Designing an antibody against a bacterial DUF4160 domain-containing protein

Our target is a bacterial DUF4160 domain-containing protein, with this sequence: MSPTIFRERGYRFFFFSREESRSHVHVYCGSGEAKFWLEPEIELAKNYHLSRTQLKEIEGIIEAHYHELKSAWQRHFGS

We start from this antibody Fv, numbered sequentially along each chain: VH: EVQLVESGGGLVQPGGSLRLSCAASGFEEGSLRFHWVRQAPGKGLEWVGLINTIYVRIIYDPKFQDRATISADNSKNTAYLQMNSLRAEDTAVYYCARAVVSVLEYWGQGTLVTVSS VL: DIQMTQSPSSLSASVGDRVTITCRASRDIGDNINWYQQKPGKAPKVLIYYANKLEEGVPSRFSGSGSGTDYTLTISSLQPEDFATYYCLQTLGQRWTFGQGTKVEIK

Here is the predicted structure of the unmutated complex.
């Protein structure tokens, strides 16, 4: 199981793949999961069963934690 | 309330320069992530580029790479598009837009640039 | 980078007609495509996101379909207020690309 970076409002945020250099975050909840790119823009990469309302909530959480996610990525995959 | 307001358009001579502004409000402070899109009269939409000040990323469509500069001033909550060496084909309405879940959901009203002798 | 070919460039149709607009990407874009409506003098508005998901508040006569490189916007029963220009936008790449647009004129 990939380590949790944090949880908020029923969403679990975690990193999954080491083979991609482009920063991203995976998000899981009981109804589905999604992948978001963090650079160059916050972009939806994949969505499995999450509604647009849920995806907007998730993007808002990503934006509120944007610096934290950038730092966590660097610690997990960087030097 | 979310708002985007473009300004700085107007009439300019061929070979001239303009700097367009996109003033943003209702977004997270210090989070300037915006797209520039233009539309010549009677023509389609063209994506010009984006800026993300958190990751310090600026991406351009190659068509504009050599004569456009996108920048931002976080203290003014404003993004800029500088266009140089303007030509008649650069006559267009220029929009700034903000993406939400990869959808350009918020748009300004646009600012008209007219390049004419 | 990713090219988007949109067709037709224009069409005329009667109220009640079924209208179909297509976009073809130069490579598989994995449903990373949105459809926008633009009326004269206004900024575009999103209709369909992620290839086939209807934006809130958009009438159900609009739908999106397709996969891979070929995508379609359908208006099942054209209404007078649907006179507009329609665009697809691919969002897979770091550089986004609009289709060239389809102007829909009501007969």
């Amino acid at each position: 199981m990939s380590p949790t970076i944090f949880r908020e409002r029923g969403y679990r945020f975690f990193f999954f793949s080491r083979e991609e250099s482009r920063s991203h975050v995976h998000v899981y909840c009981g109804s589905g999961e999604a992948k978001f790119w963090l650079e160059p823009e916050i972009e939806l990469a994949k969505n499995y069963h999450l509604s647009r309302t849920q995806l907007k909530e998730i993007e808002g959480i990503i934006e509120a934690h944007y610096h934290e996610l950038k730092s966590a990525w660097q610690r997990h995959f960087g030097s | 309330e979310v708002q985007l307001v473009e300004s700085g358009g107007g009439l300019v001579q061929p070979g001239g320069s303009l700097r367009l502004s996109c003033a943003a409000s209702g977004f997270e402070e210090g989070s300037l992530r915006f797209h520039w899109v233009r539309q010549a009269p009677g023509k389609g939409l063209e994506w010009v580029g984006l800026i993300n000040t958190i990751y310090v990323r600026i991406i351009y469509d190659p068509k504009f790479q050599d004569r456009a500069t996108i920048s931002a001033d976080n203290s003014k909550n404003t993004a800029y598009l500088q266009m140089n060496s303007l030509r008649a084909e650069d006559t267009a309405v220029y929009y700034c837009a903000r993406a939400v879940v990869s959808v350009l959901e918020y748009w300004g009203q646009g600012t008209l640039v007219t390049v004419s002798s | 980078d990713i090219q988007m070919t949109q067709s037709p460039s224009s069409l005329s149709a009667s109220v009640g007609d079924r209208v179909t607009i297509t976009c073809r990407a130069s490579r598989d874009i994995g449903d990373n495509i949105n459809w926008y409506q633009q009326k004269p003098g206004k900024a575009p508005k999103v209709l369909i996101y992620y290839a086939n998901k209807l934006e809130e508040g958009v009438p159900s006569r609009f739908s999106g379909s397709g996969s891979g490189t070929d995508y379609t916007l359908t208006i099942s029963s054209l209404q007078p207020e649907d006179f507009a220009t329609y665009y697809c936008l691919q969002t897979l790449g770091q550089r986004w690309t609009f289709g060239q647009g389809t102007k829909v004129e009501i007969k």

Nothing here is measured in a lab: every structure and every outcome is a computed prediction.

The first variant changes the heavy chain, N to M at position 52 and V to F at 101. Heavy-chain N52 hydrogen-bonds to the target's Y66 and P40 backbone, while V101 nestles against the target's L44, L55, K56 and E59. The predicted binding call is a large loss, with no reliable docking. Methionine cannot replace those hydrogen bonds and phenylalanine may be too bulky, but we cannot separate the effects.

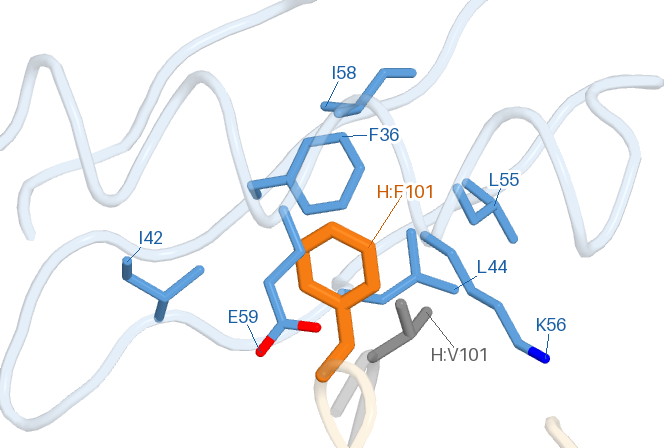
Heavy-chain V to F at 101 near target L44, L55, K56 and E59, with the old side chain gray, the new one orange and the target blue. In every panel, a dashed line is a polar contact in that particular model; a bond that most other predictions lack is treated as absent in the text.

Still from the starting design, we take V to A at heavy-chain position 103 and Y to K at light-chain position 49. Both original residues rest against the target's R52. The complex is predicted to be much less stable, and its arrangement is uncertain. Probably alanine covers less of that arginine, while lysine brings a repelling charge.

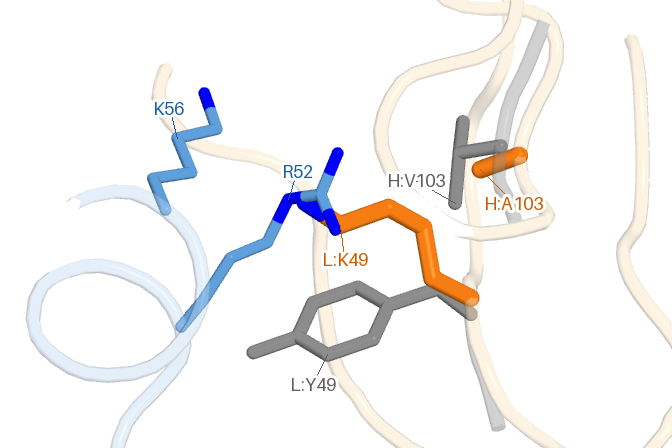
Heavy-chain V to A at 103 and light-chain Y to K at 49, overlaid on the earlier pose beside target R52 and K56.

Next come heavy-chain I to L at position 54, Y to N at 55 and V to M at 100. On the target, the isoleucine contacts Y66, H67 and K70; the tyrosine L38, E39, Y66 and K70; and the valine R52 and K56. Predicted binding is better, so all three mutations carry forward.

The antibody shifts. Heavy-chain L54 lies against target E63 and Y66, the new asparagine hydrogen-bonds to the target's P40 backbone, and the methionine keeps the valine's contacts. Heavy-chain N52 and R57 now engage target E41 as heavy-chain R33 releases it. The smaller residue at 55 may allow a better seating, though no mutation is tested alone.

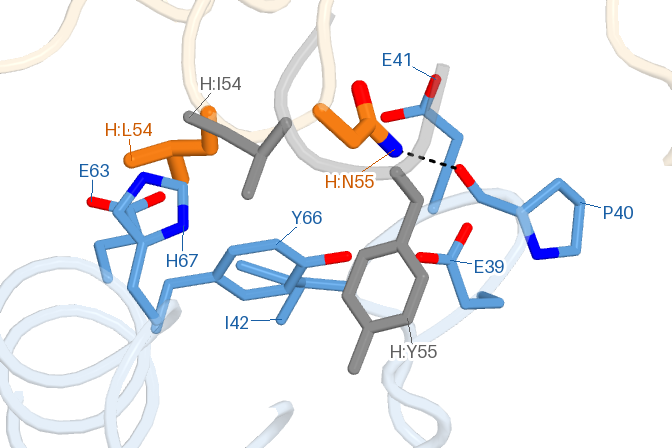
Heavy-chain Y to N at 55 and I to L at 54, with target P40, E41, E63 and Y66.

On this new background, we try heavy-chain E to K at position 29, R to N at 33 and L to V at 54. The glutamate touches target A64, the arginine contacts target I42 and salt-bridges to E63, and the leucine meets target E63 and Y66. Against the best design so far, predicted affinity comes out about even, so we keep none of them. The valine preserves the leucine's contacts, the lysine only grazes the target, and the asparagine makes no lasting contact. New contacts from heavy-chain L32 to target E63 and heavy-chain N55 to target E41 may compensate.

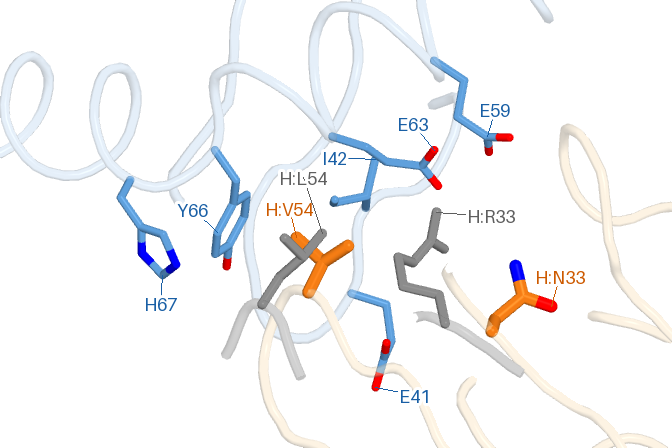
Heavy-chain L to V at 54 and R to N at 33, with target I42, E63 and Y66.

Now consider heavy-chain R to V at position 57 and V to Q at 103. The arginine salt-bridges to target E41 and hydrogen-bonds to the P40 backbone; the valine touches target R52. The computed call is a large loss. Both replacements still touch the target, but valine at 57 only rests on P40. Losing the arginine's polar bonds is a plausible cause.

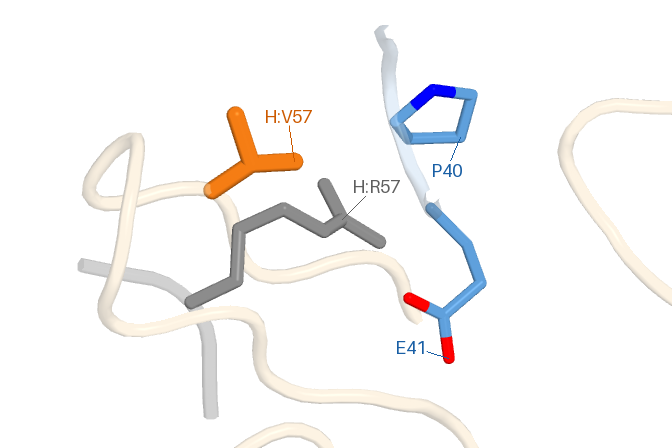
Heavy-chain R to V at 57 beside target P40 and E41.

We turn to E to V at heavy-chain position 29, which contacts target A64, and Y to Q at light-chain position 49, which contacts target R52. The modelled complex is far less stable, with no dependable pose. Both replacements of this tyrosine accompany losses, suggesting that its ring is a useful surface for the arginine.

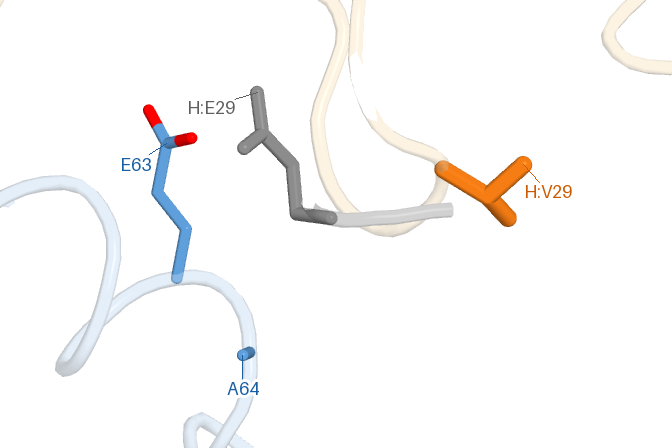
Heavy-chain E to V at 29 near target E63 and A64.

The next variant has heavy-chain L to Y at position 54, R to Y at 98 and E to S at 105. The leucine lies against target E63 and Y66, the arginine pairs with target E63, and the glutamate pairs with target R52 and K56. Binding is expected to be much worse, and no convincing complex forms. Removing complementary charges from both the acidic and basic patches could explain it.

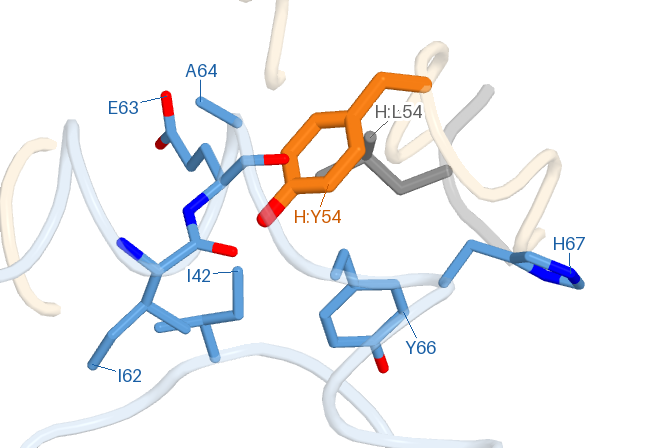
Heavy-chain L to Y at 54 among target E63, Y66 and H67.

Here we combine R to N at heavy-chain position 57, the partner of target P40 and E41, with E to W at light-chain position 56, which just brushes target T53. Predicted affinity comes out behind the best design so far. The asparagine touches only P40, and the tryptophan finds no stable partner. Heavy-chain R33 picks up target E41, but apparently cannot make up for the missing arginine.

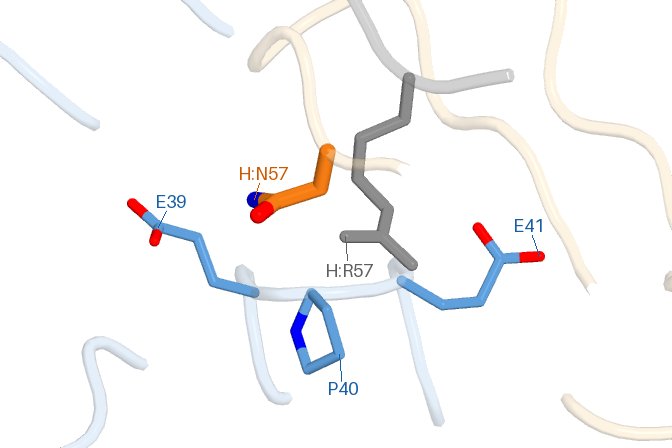
Heavy-chain R to N at 57 with target E39, P40 and E41.

Take heavy-chain E to W at position 28 and V to I at 101. The glutamate salt-bridges to target R9, and the valine sits among target L44, L55, K56 and E59. The predicted call is essentially no change, and we keep neither. The tryptophan settles on target G60, while the isoleucine retains the valine's contacts and reaches target F36. Heavy-chain M100 loses its backbone bond to target R52, so gains and losses may cancel.

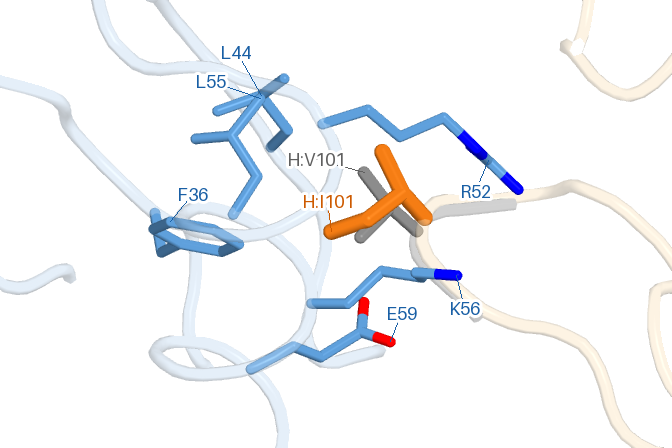
Heavy-chain V to I at 101 among target F36, L44, L55, K56 and E59.

Then we have heavy-chain E to V at position 29, L to D at 54 and N to D at 55. On the target, the glutamate touches A64, the leucine E63 and Y66, and the asparagine P40 and Y66. The complex is computed to be much less stable, without a trustworthy pose. The aspartates probably clash electrostatically with this acidic face, although valine at 29 also features in an earlier loss.

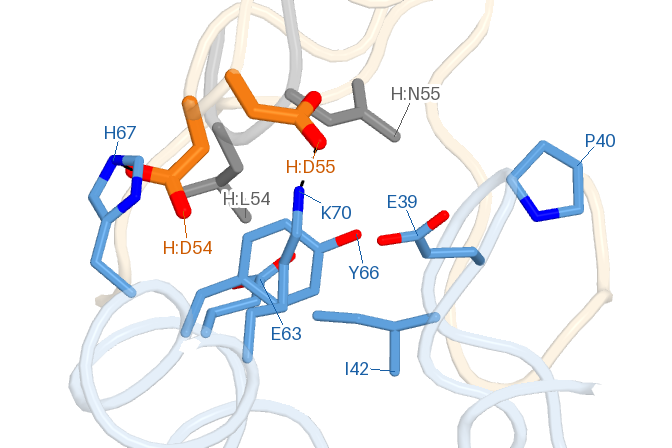
Heavy-chain L to D at 54 and N to D at 55, near target E39, P40, E63 and Y66.

This variant pairs heavy-chain R to H at position 33 with R to Y at 98. Both arginines salt-bridge to target E63. Predicted binding is far worse, and the docking is unresolved. Since asparagine at 33 is tolerated in an earlier variant, the trouble may lie in changing 98, removing both charges together, or fitting a ring at 33.

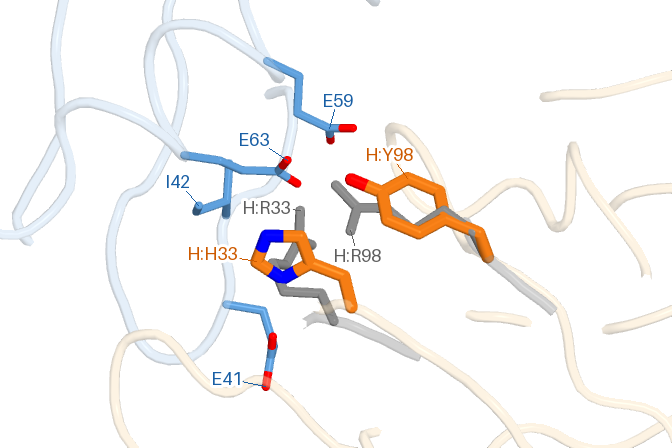
Heavy-chain R to H at 33 and R to Y at 98, superimposed on the earlier pose near target E59 and E63.

We move to heavy-chain R to F at position 33, N to S at 52 and E to T at 105. On the target, the arginine engages I42 and E63, the asparagine E41, and the glutamate R52 and K56. Modelled affinity falls far behind the best design so far, with no credible placement. Stripping polar partners from several sites at once is the likely cost.

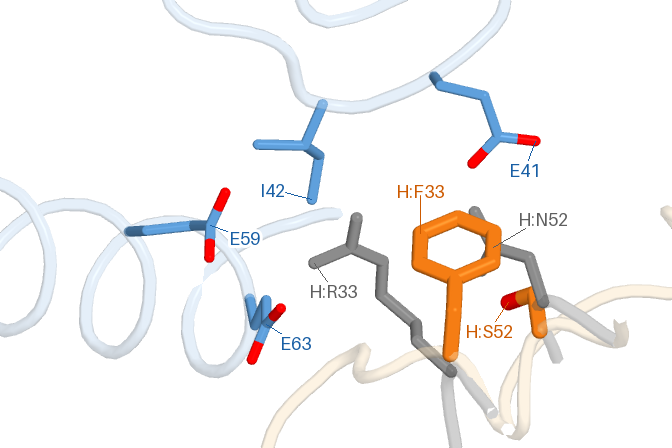
Heavy-chain R to F at 33 and N to S at 52, laid over the earlier pose with target E41, I42 and E63.

Next is R to K at heavy-chain position 57 and E to R at light-chain position 55. The original residues salt-bridge to target E41 and R52, respectively. The predicted call is a large loss, and the pose is uncertain. The light-chain charge reversal probably repels target R52. Lysine keeps the positive charge at 57, but may not reproduce arginine's hydrogen bonding.

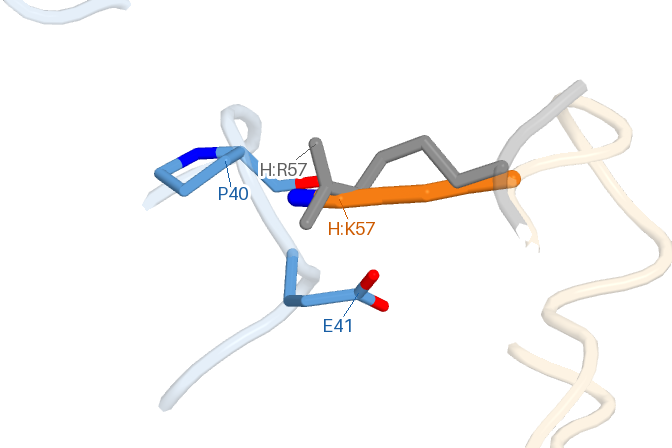
Heavy-chain R to K at 57, placed on the earlier pose beside target P40 and E41.

Now we make heavy-chain M to E at position 100, V to L at 101 and E to Q at 105. The methionine and glutamate both contact target R52 and K56, and the valine lies against target L44, L55, K56 and E59. The predicted complex is much less stable. In a shifted pose, the new glutamate sits near target E59, the leucine trades target L44 for F36, and the glutamine hardly reaches target R52. Repulsion and lost salt bridges probably both contribute.

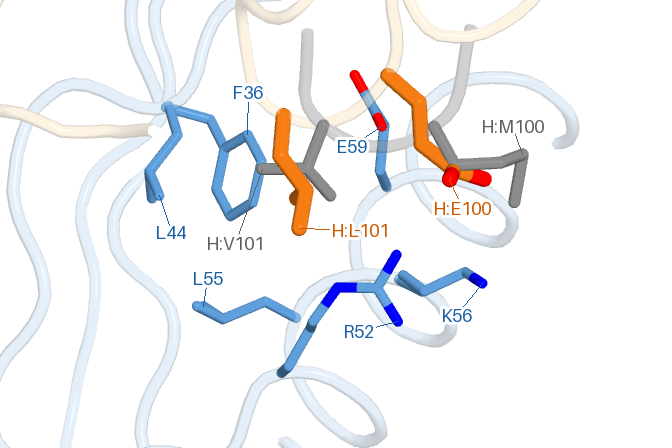
Heavy-chain V to L at 101 and M to E at 100, with target F36, L44, K56 and E59.

Consider A to R at heavy-chain position 99 and Q to S at light-chain position 94. The alanine only skims target E59, and the glutamine has no persistent contact. Predicted binding is better, and both mutations carry forward. The arginine lies against target E41 and salt-bridges to E43, while heavy-chain R33 regains its salt bridge to target E41. The serine stays out of contact, so the added positive charge is the likelier cause, though it is not tested alone.

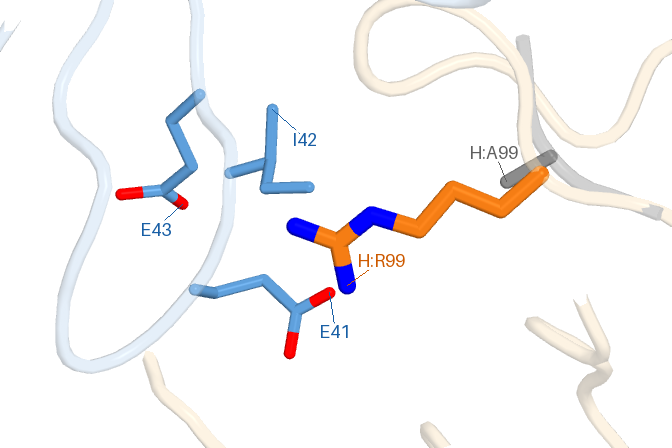
Heavy-chain A to R at 99 with target E41, I42 and E43.

From there, we try S to I at heavy-chain position 31 and N to D at light-chain position 52. The serine hydrogen-bonds to target E63; the asparagine has no regular partner. Predicted affinity comes out about level with the best design so far, which stays. Neither new residue holds on to the target, suggesting that the serine's bond is dispensable.

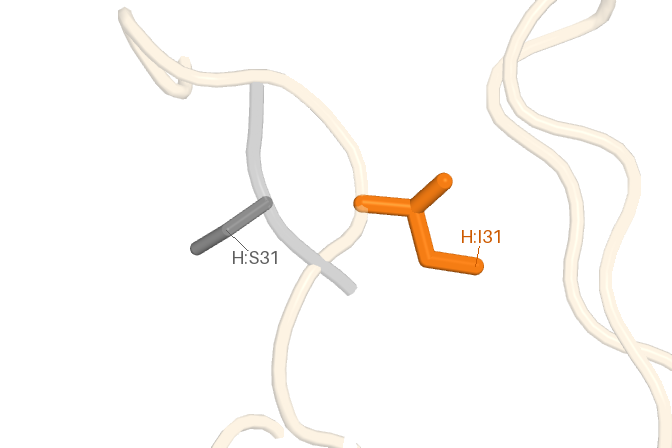
Heavy-chain S to I at 31, with the old binder laid onto the new pose and no target residue near enough to draw.

In the light chain, we change N to K at position 32 and S to T at 94, neither of which steadily touches the target. The computed call is roughly no change, so neither is retained. The lysine grazes target E43 and L44, the threonine stays clear, and heavy-chain R99 loses its salt bridge to target E43. That bridge alone may therefore not explain the earlier gain.

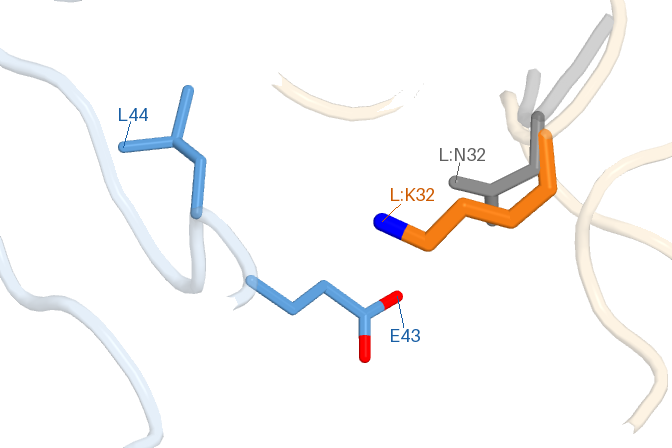
Light-chain N to K at 32 near target E43 and L44.

Another variant combines R to Y at heavy-chain position 33 with light-chain Y to K at 50 and E to D at 55. The arginine now salt-bridges to target E41, E59 and E63, the tyrosine has no lasting contact, and the glutamate pairs with target R52. The complex is predicted to be far less stable. The aspartate keeps its salt bridge and the lysine brushes target L44, but the new tyrosine engages only target E41. Heavy-chain R99 also lets go of target E43. Disrupting this charge network probably matters most.

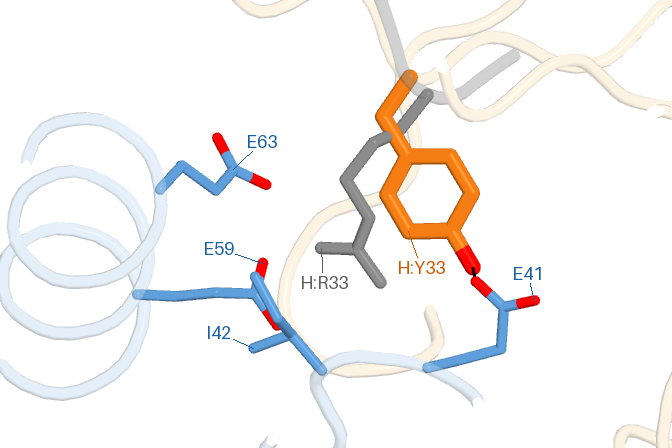
Heavy-chain R to Y at 33 with target E41, I42, E59 and E63.

The best design overall carries heavy-chain I to L at 54, Y to N at 55, A to R at 99 and V to M at 100, plus light-chain Q to S at 94. It has a confidently modelled interface and is predicted to bind far better than the start.

Here is its sequence: VH: EVQLVESGGGLVQPGGSLRLSCAASGFEEGSLRFHWVRQAPGKGLEWVGLINTLNVRIIYDPKFQDRATISADNSKNTAYLQMNSLRAEDTAVYYCARRMVSVLEYWGQGTLVTVSS VL: DIQMTQSPSSLSASVGDRVTITCRASRDIGDNINWYQQKPGKAPKVLIYYANKLEEGVPSRFSGSGSGTDYTLTISSLQPEDFATYYCLQTLGSRWTFGQGTKVEIK

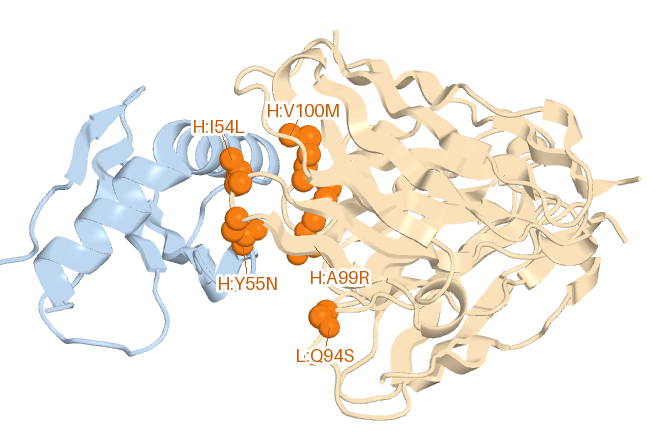
The final complex, with the target pale blue, the binder pale orange and the side chains that differ from the start as orange spheres.

So what does this target want? Remembering that mutations always come in groups here, the predictions favor arginines at heavy-chain 33, 57, 98 and 99, facing the target's acidic E41, E43, E59 and E63. For the target's basic R52 and K56, they favor glutamates at heavy-chain 105 and light-chain 55, supported by light-chain Y49 and heavy-chain M100 and V103.

Between those patches, they favor valine or isoleucine at heavy-chain 101, against target L44 and L55. Near target P40, E41 and Y66, they favor hydrogen-bonding asparagines at heavy-chain 52 and 55, with a modest aliphatic residue at 54. They argue against rings at heavy-chain 33, 98 or 101, acids at heavy-chain 54, 55 or 100, positive charges beside target R52, and giving up heavy-chain R57 or E105.